Nanobody designs against L-rhamnose mutarotase

The target is L-rhamnose mutarotase from Bacillales, or possibly one domain of it.

Target sequence: MSTTRTIGFKIAKLYPDQVKHYEQLHNEIPELNKKYMQEAGIISLRIFRDGVGLFMVVEADSMFEAPERFVDPVVEERWQQLTGACFSEMWVDANEIYAFTRRED

Starting nanobody, numbered sequentially along the chain like the target: QVKLEESGGGLVQAGGSLRLSCAASGSTFNIYRMGWFRQAPGKEREFVADILIGSGLTYYADSVKGRFTIYRDNYKNTVYLQMNSLKPEDTAVYYCNAATYYFIKTYWGQGTQVTVSS

Predicted starting complex, target first:
């Protein structure tokens, strides 16, 4: 029952006039993109926004080895063109400086 | 699992050009995008450019647009950064970066020094 999950934390920024548009895009994420996220080993992904700041929390199985697979380049290019145009600063890792985990006995 | 090897850094006069290379090896089939970041002494690492491996779509930091061009060699899993019209402000260690879908896994090279003298 031990978990091998890892938590990733990414930070990005949007252009101010792209905030509403970026959020609207995520209301209609294509089903195929969701399938690709699952096939990549994502357990959960959440994006939070404060002002122009974006904060992505990704939980993934650290032992998961994604099989070689086909990702439709047309689907991915369209999604990346739509969302990528919104960023003034692309995703980067944040440093974890503290973690507390409740002990389970 | 993925190894990135940068080359092409060096010393160059302002106004000059350099081309950086980053070769990816190992389990590269899940690599979704590759790109470059740079870090000058005393500053935070900053984004320079990246490219989507599948489509070839490119993105640039505003400070390098029109001067730098990122491109890839489809046969060798190698990404290049052509840097033209170099300025002293471009002096930094340049790091190759590769990421899987949604940045679940990211990989970094060891860095290559670029020094632009006035």
């Amino acid at each position: 029952m031990s978990t091998t999950r890892t938590i990733g934390f990414k930070i990005a920024k949007l252009y101010p006039d792209q905030v509403k548009h970026y959020e609207q895009l995520h209301n209609e994420i294509p089903e195929l993109n969701k399938k690709y996220m699952q096939e990549a080993g994502i357990i959960s992904l959440r994006i939070f926004r404060d002002g122009v700041g974006l904060f992505m929390v990704v939980e993934a199985d650290s032992m998961f080895e994604a099989p070689e697979r086909f990702v439709d380049p047309v689907v991915e290019e369209r999604w990346q063109q739509l969302t990528g145009a919104c960023f003034s600063e692309m995703w980067v890792d944040a440093n974890e400086i503290y973690a507390f985990t409740r002990r389970e006995d | 699992q993925v190894k990135l090897e940068e080359s092409g850094g060096g010393l160059v006069q302002a106004g000059g050009s350099l081309r950086l290379s980053c070769a990816a090896s190992g389990s590269t089939f899940n690599i979704y995008r590759m790109g470059w970041f740079r870090q000058a002494p005393g500053k935070e690492r900053e984004f320079v450019a990246d490219i989507l491996i599948g489509s070839g779509l490119t993105y640039y930091a505003d400070s390098v647009k029109g001067r730098f061009t990122i491109y890839r060699d489809n046969y060798k899993n190698t990404v290049y950064l052509q840097m033209n019209s170099l300025k002293p402000e471009d002096t930094a260690v340049y790091y190759c970066n590769a990421a899987t879908y949604y940045f679940i896994k990211t990989y970094w090279g060891q860095g290559t020094q670029v020094t632009v003298s006035s």

All structures here are computed, and every gain, loss or lack of change in binding is a prediction rather than a measurement.

The mutant F29Q/I104R/T106Q is a poorer predicted binder than the starting design, which remains the reference. In the reference, the binder's Phe29 in CDR1 rests against target Glu68. In its CDR3, Ile104 sits on the target's Ala40, Ile42 and Ala60, and Thr106 hydrogen-bonds to target Asp93. The mutant cannot be placed on the target reliably, so its contacts are unknown. Burying a charged arginine on that nonpolar patch is a plausible cost, though any of the three replacements could contribute.

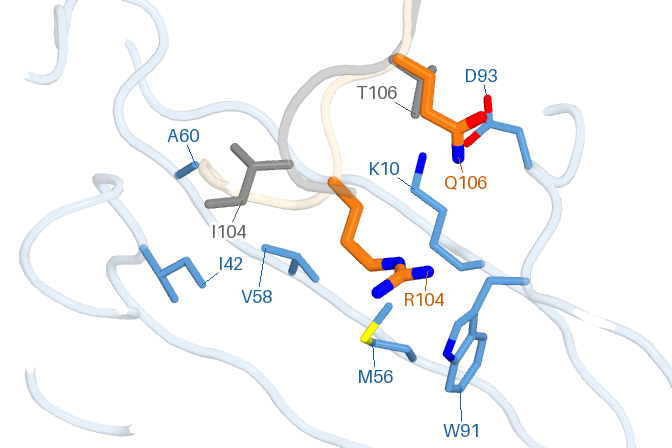
I104R/T106Q laid onto the earlier pose near target Lys10, Ile42, Ala60 and Asp93, with old side chains gray, new ones orange and target residues blue. These views use one predicted model apiece and draw its polar contacts as dashes; the text goes by what most predictions agree on, which may be fewer bonds.

With G54R/S55A in CDR2, predicted affinity increases greatly, and this mutant becomes the reference. The binder's Gly54 had no consistent partner, whereas Arg54 lies against Pro73 and Glu77 on a target helix. Binder Ser55 touched Glu77, while Ala55 contacts the target's Gln80 and Gln81 and hydrogen-bonds to Gln80 through its backbone. The nanobody also shifts. Its Arg33 bonds to the backbone of target Trp91, its Leu52 reaches Met90 and its Leu57 moves from Gln81 to Gly84, while framework Phe37 and Phe47 lose their contacts with target Val92 and Met90. A long, positive side chain beside an acidic helix and a small neighbor probably let CDR2 seat more closely, but their shares cannot be separated.

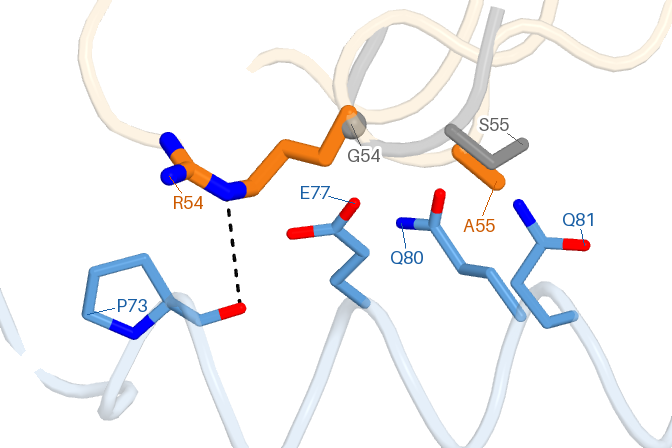
G54R/S55A beside target Pro73, Glu77, Gln80 and Gln81, with the old binder laid onto the new pose.

F29L/Y32K, in CDR1, sends computed binding sharply down. The binder's Phe29, which now lies on target Arg69, gives way to a leucine with no lasting contact. Binder Tyr32 covered target Gln80, but Lys32 instead forms a salt bridge with Glu76. The pose moves and the framework contacts return, at the expense of the binder's Arg33 bond to Trp91, Leu52 contact with Met90 and Ala55 bond to Gln80. The new ion pair seems a poor exchange for the CDR2 arrangement, and the reference is kept.

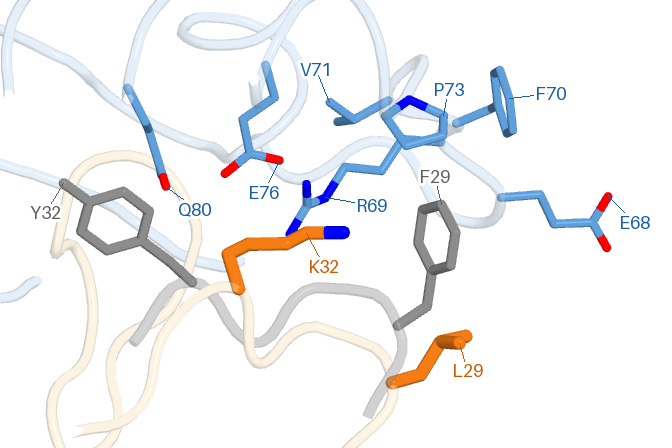
F29L/Y32K with target Arg69, Glu76, Gln80 and nearby residues.

Predicted affinity is also much lower for Y32R/L57G. The binder's Arg32 leaves target Gln80 to pair with Glu76, as lysine did, and Gly57 has no side chain to maintain the leucine's contact with target Gly84. The nanobody shifts again, with its Ala55 turning to target Glu77, and loses the same links to Trp91, Met90 and Gln80. The repetition suggests that a positive charge at binder position 32 pulls the interface out of register, although the missing leucine may matter too. Neither replacement is retained.

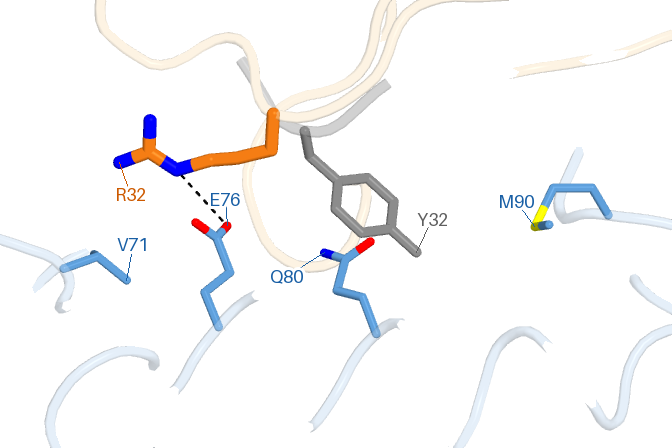
Y32R among target Val71, Glu76, Gln80 and Met90.

L57I/T106D is a better predicted binder and takes over as the reference. In CDR2, Ile57 rests on target Gly84 just as the leucine did. In CDR3, Thr106 had no regular partner in the current pose, and Asp106 brings a negative charge close to the target's Asp93, which would ordinarily be unfavorable. These contacts do not explain the gain. The branched isoleucine may fit the flat helix surface better, but it is not tested alone.

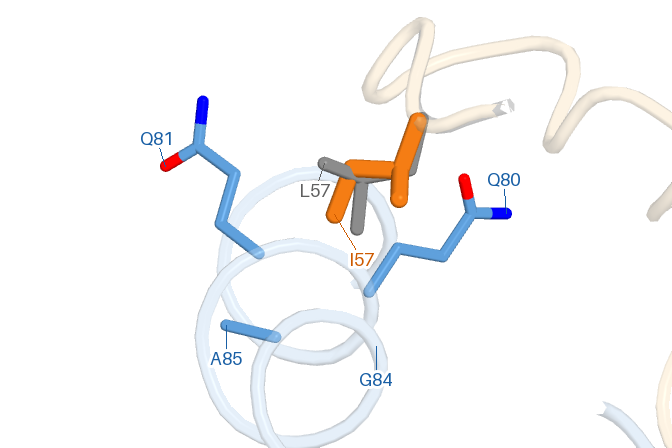
L57I next to target Gln80, Gln81, Gly84 and Ala85.

Computed binding goes down with F29S/I104V, so the reference stands. The binder's Phe29 lay against target Arg69 and Pro73, and the small Ser29 holds neither. Val104, one carbon shorter than isoleucine, gives up target Ala40 and Ile42 and only grazes Ala60. Elsewhere, binder Tyr102 gains a hydrogen bond to target Asn33, while binder Asn30 loses one to the Glu68 backbone. Underfilling the nonpolar patch beneath CDR3 is a likely contributor.

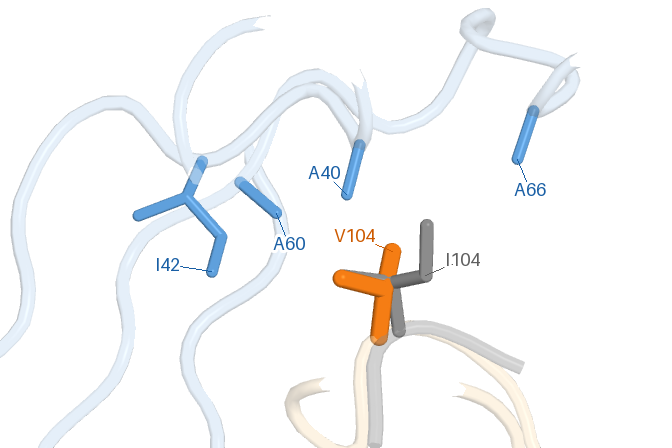
I104V near target Ala40, Ile42, Ala60 and Ala66.

For S27N/F29I/I104L, predicted binding is greatly reduced, and the mutant is set aside. The binder's Ser27 hydrogen-bonded to target Glu68, but neither Asn27 nor Ile29 finds a steady partner. Binder Asn30 also loses its hold on the target's Pro67, Glu68 and Phe70, so this part of CDR1 comes away from the target loop. Leu104, like valine, merely brushes target Ala60. Since leucine and isoleucine are the same size, shape appears to matter at position 104, though the CDR1 losses could explain much of the drop.

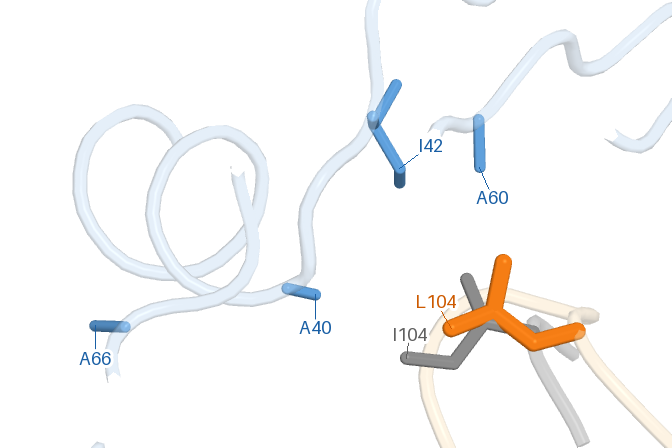
I104L near target Ala40, Ile42, Ala60 and Ala66.

The CDR3 mutant Y102F/D106N is a far poorer predicted binder than the reference, which is unchanged. The binder's Tyr102 nestles against target Tyr36, Met37 and Ile42, and its Asp106 sits near target Asp93. Chemically the replacements are modest, removing a hydroxyl and a negative charge, yet no dependable pose emerges. At least one of those groups presumably matters more than the reference's contacts reveal.

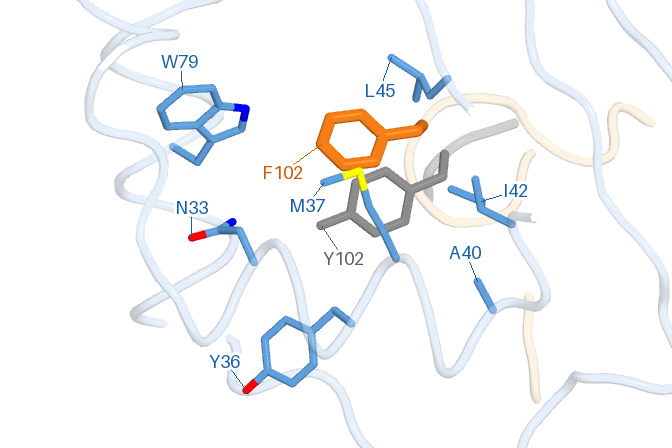
Y102F among target residues including Tyr36, Met37, Ile42 and Trp79.

Predicted affinity decreases with I53Y/Y102D, and it is not carried forward. At binder position 53 in CDR2, tyrosine only skims target Gln80, as isoleucine did. Binder Asp102 abandons the ring's packing with target Tyr36, Met37 and Ile42 and lies near the like-charged Glu65. The binder's Asn30 trades its loop contacts for a bond to target Arg69, and its Tyr32 and Arg54 gain contacts with Gln80 and Glu76, respectively. Exchanging a ring for a carboxylate in a largely nonpolar site is the likelier cause.

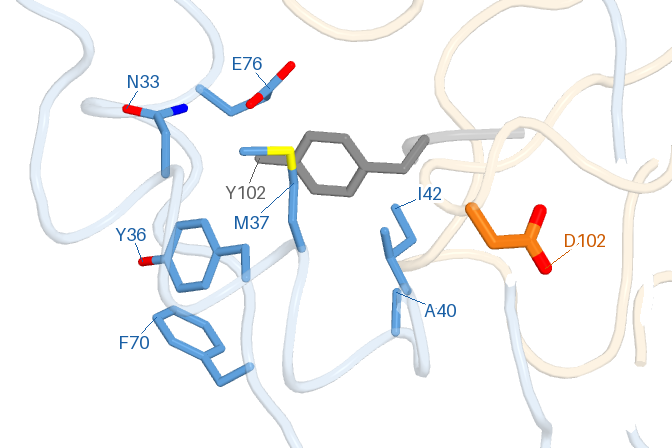
Y102D with target Tyr36, Met37, Ile42 and neighboring residues.

S27Y/N30V, in CDR1, has lower predicted affinity and leaves the reference in place. The binder's Tyr27 spreads across target Glu68 and Arg69, bonding to the Arg69 backbone where serine bonded to Glu68. Val30 touches target Arg69 but cannot make the asparagine's hydrogen bonds to the Pro67 and Glu68 backbone, and it leaves Phe70. Binder Tyr32 and Arg54 gain contacts with target Gln80, while binder Phe29 loses Arg69 and Ile104 loses Ala40. The added bulk may disturb neighboring contacts more than it helps.

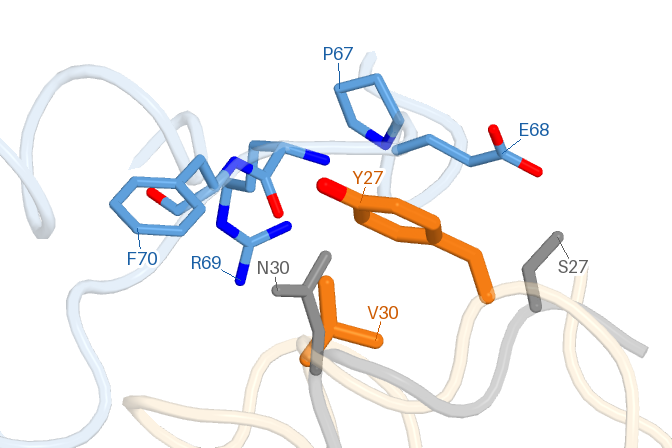
S27Y/N30V along target Pro67, Glu68, Arg69 and Phe70.

With F29S/N30S, computed binding goes down steeply, and the reference is retained. Neither binder serine keeps a contact with the target stretch from Pro67 to Pro73 that Phe29 and Asn30 occupied. The pose changes as far away as CDR3, where Phe103 leaves the target's Lys10, Met56 and Trp91 and Ile104 moves onto Thr6, Ile7 and Gly8. Displacement of CDR3 probably accounts for much of the loss, though the contacts do not show why these serines bring it about.

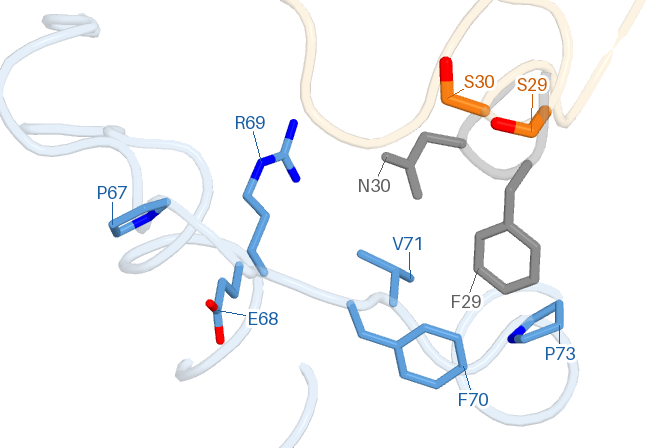
F29S/N30S beside the target stretch from Pro67 to Pro73.

F29S/Y32K likewise leaves predicted binding much reduced and is dropped. It removes the binder rings that lie on target Arg69 and Pro73 (Phe29) and on Gln80 (Tyr32), and the resulting pose is too uncertain to interpret. The outcome agrees with the earlier lysine and arginine mutants at position 32, although each has a second replacement.

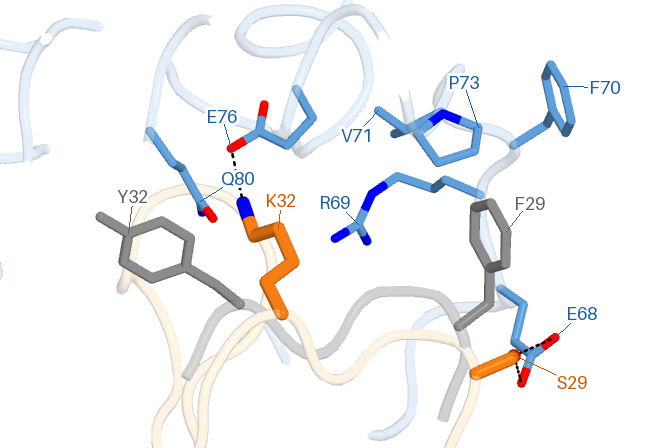
F29S/Y32K with target Arg69, Pro73, Glu76, Gln80 and nearby residues.

Predicted binding is improved by F29S/N30R/R33N, which becomes the reference. Binder Ser29 again has no steady contact, so the phenylalanine is dispensable in this combination. Arg30 gives up the asparagine's backbone bonds and lies near the target's Arg69, a like charge, which does not explain a gain. The more promising change is further along CDR1, where Asn33 rests on target Met90 in place of the arginine's bond to the Trp91 backbone. Binder Tyr32 now reaches Met90 too and bonds through its backbone to Gln80, while binder Tyr101 loses target Val71. A smaller residue 33 may let the loop settle onto Met90, but the credit belongs to the three replacements together.

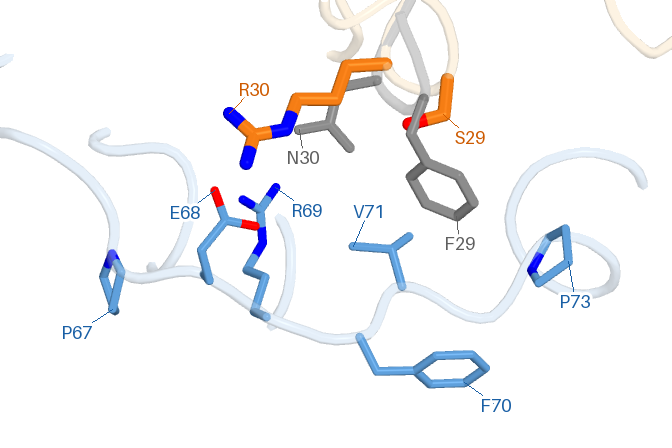
F29S/N30R beside target residues including Glu68, Arg69 and Pro73.

N33F/I57F has far lower predicted affinity, and the reference holds. The binder's Phe33 still contacts target Met90, and its Phe57 extends from Gly84 onto Gln81 and Ala85. Binder Arg54 also gains packing against target Gln80. Nothing lost from the contacts explains the result. One or both rings may be too bulky for a close fit against the helix and Met90.

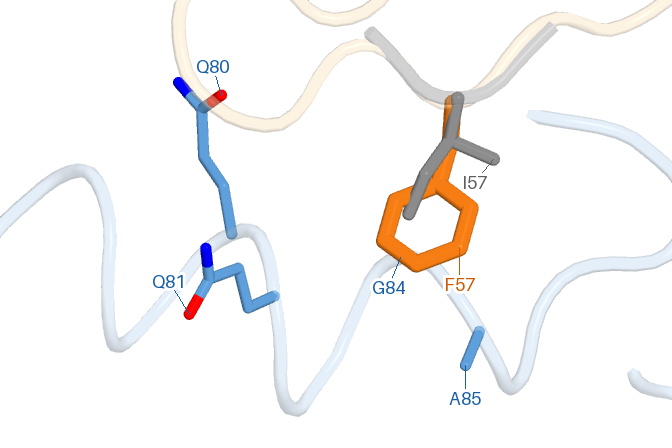
I57F against target Gln80, Gln81, Gly84 and Ala85.

Predicted affinity decreases markedly for L52S/Y101N/D106N, which yields no trustworthy pose and is not kept. In the reference, the binder's Leu52 spans target Gln80 and Met90, and its Tyr101 lies on Glu76. Binder Asp106, still near target Asp93, now forms a salt bridge with Lys10. The mutant strips away both packing side chains and that charge. The salt bridge offers a possible reason why both D106N mutants fare badly, but neither isolates it.

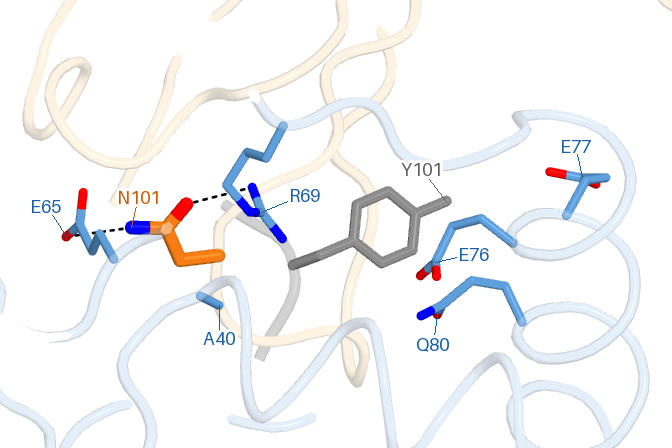
Y101N with target Glu76 and surrounding residues including Ala40, Arg69 and Gln80.

L52H/Y101T is a much poorer predicted binder as well, so the reference stays. The binder's His52 still touches target Gln80 and Met90, but with a more polar, rigid side chain than leucine, and Thr101 hardly reaches target Glu76. Here the loss comes with Asp106 intact, suggesting that Leu52, Tyr101 or both are important in their own right.

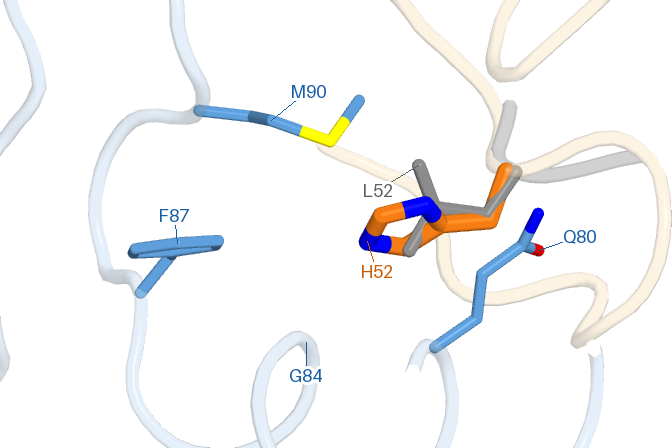
L52H among target Gln80, Gly84, Phe87 and Met90.

The best design overall combines G54R/S55A, L57I/T106D and F29S/N30R/R33N. Its predicted affinity is far higher than that of the starting nanobody, and its interface is modelled with confidence.

Final sequence: QVKLEESGGGLVQAGGSLRLSCAASGSTSRIYNMGWFRQAPGKEREFVADILIRAGITYYADSVKGRFTIYRDNYKNTVYLQMNSLKPEDTAVYYCNAATYYFIKDYWGQGTQVTVSS

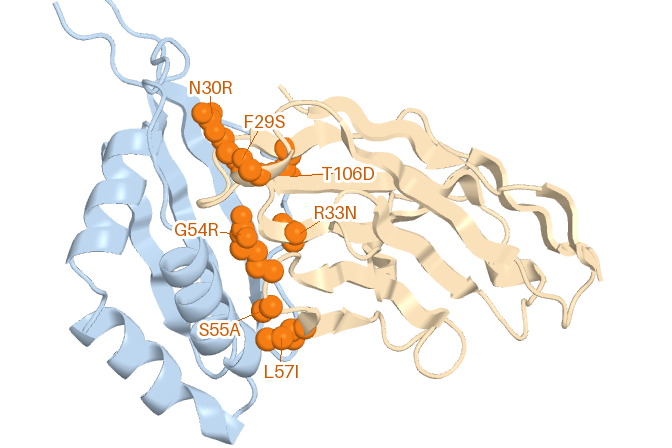
The final complex, with the target pale blue, the binder pale orange and side chains that differ from the start as orange spheres.

The predictions favor a binder that holds two neighboring target surfaces, with the caution that every replacement was tested alongside others. The first is the helix from Pro73 to Gly84 together with Met90. Here they favor the binder's long, positive Arg54 over Pro73 and Glu77, a small Ala55 with its backbone bonded to Gln80, aliphatic Leu52 and Ile57, and aromatic Tyr32 with a compact Asn33 at Met90. Binder Tyr101 covers target Glu76, and the unvaried Tyr59 adds contacts with Gly84, Phe87 and Met90.

The second is the largely nonpolar surface under CDR3. The predictions favor tyrosine at binder position 102 against target Tyr36, Met37 and Ile42, and isoleucine at 104 on Ala40, Ile42 and Ala60. The unvaried Phe103 sits on target Lys10, Met56 and Trp91, and an acidic residue at 106 can pair with Lys10 despite the nearby Asp93.

The predictions disfavor a positive charge at binder position 32, charged side chains at 102 or 104, even conservative swaps of Ile104, phenylalanines at 33 and 57 together, and polar substitutes for Leu52 and Tyr101. CDR1 contacts with the target's Pro67 to Phe70 loop can be given up, but that pays off only in the mutant that also tightens packing around Gln80 and Met90.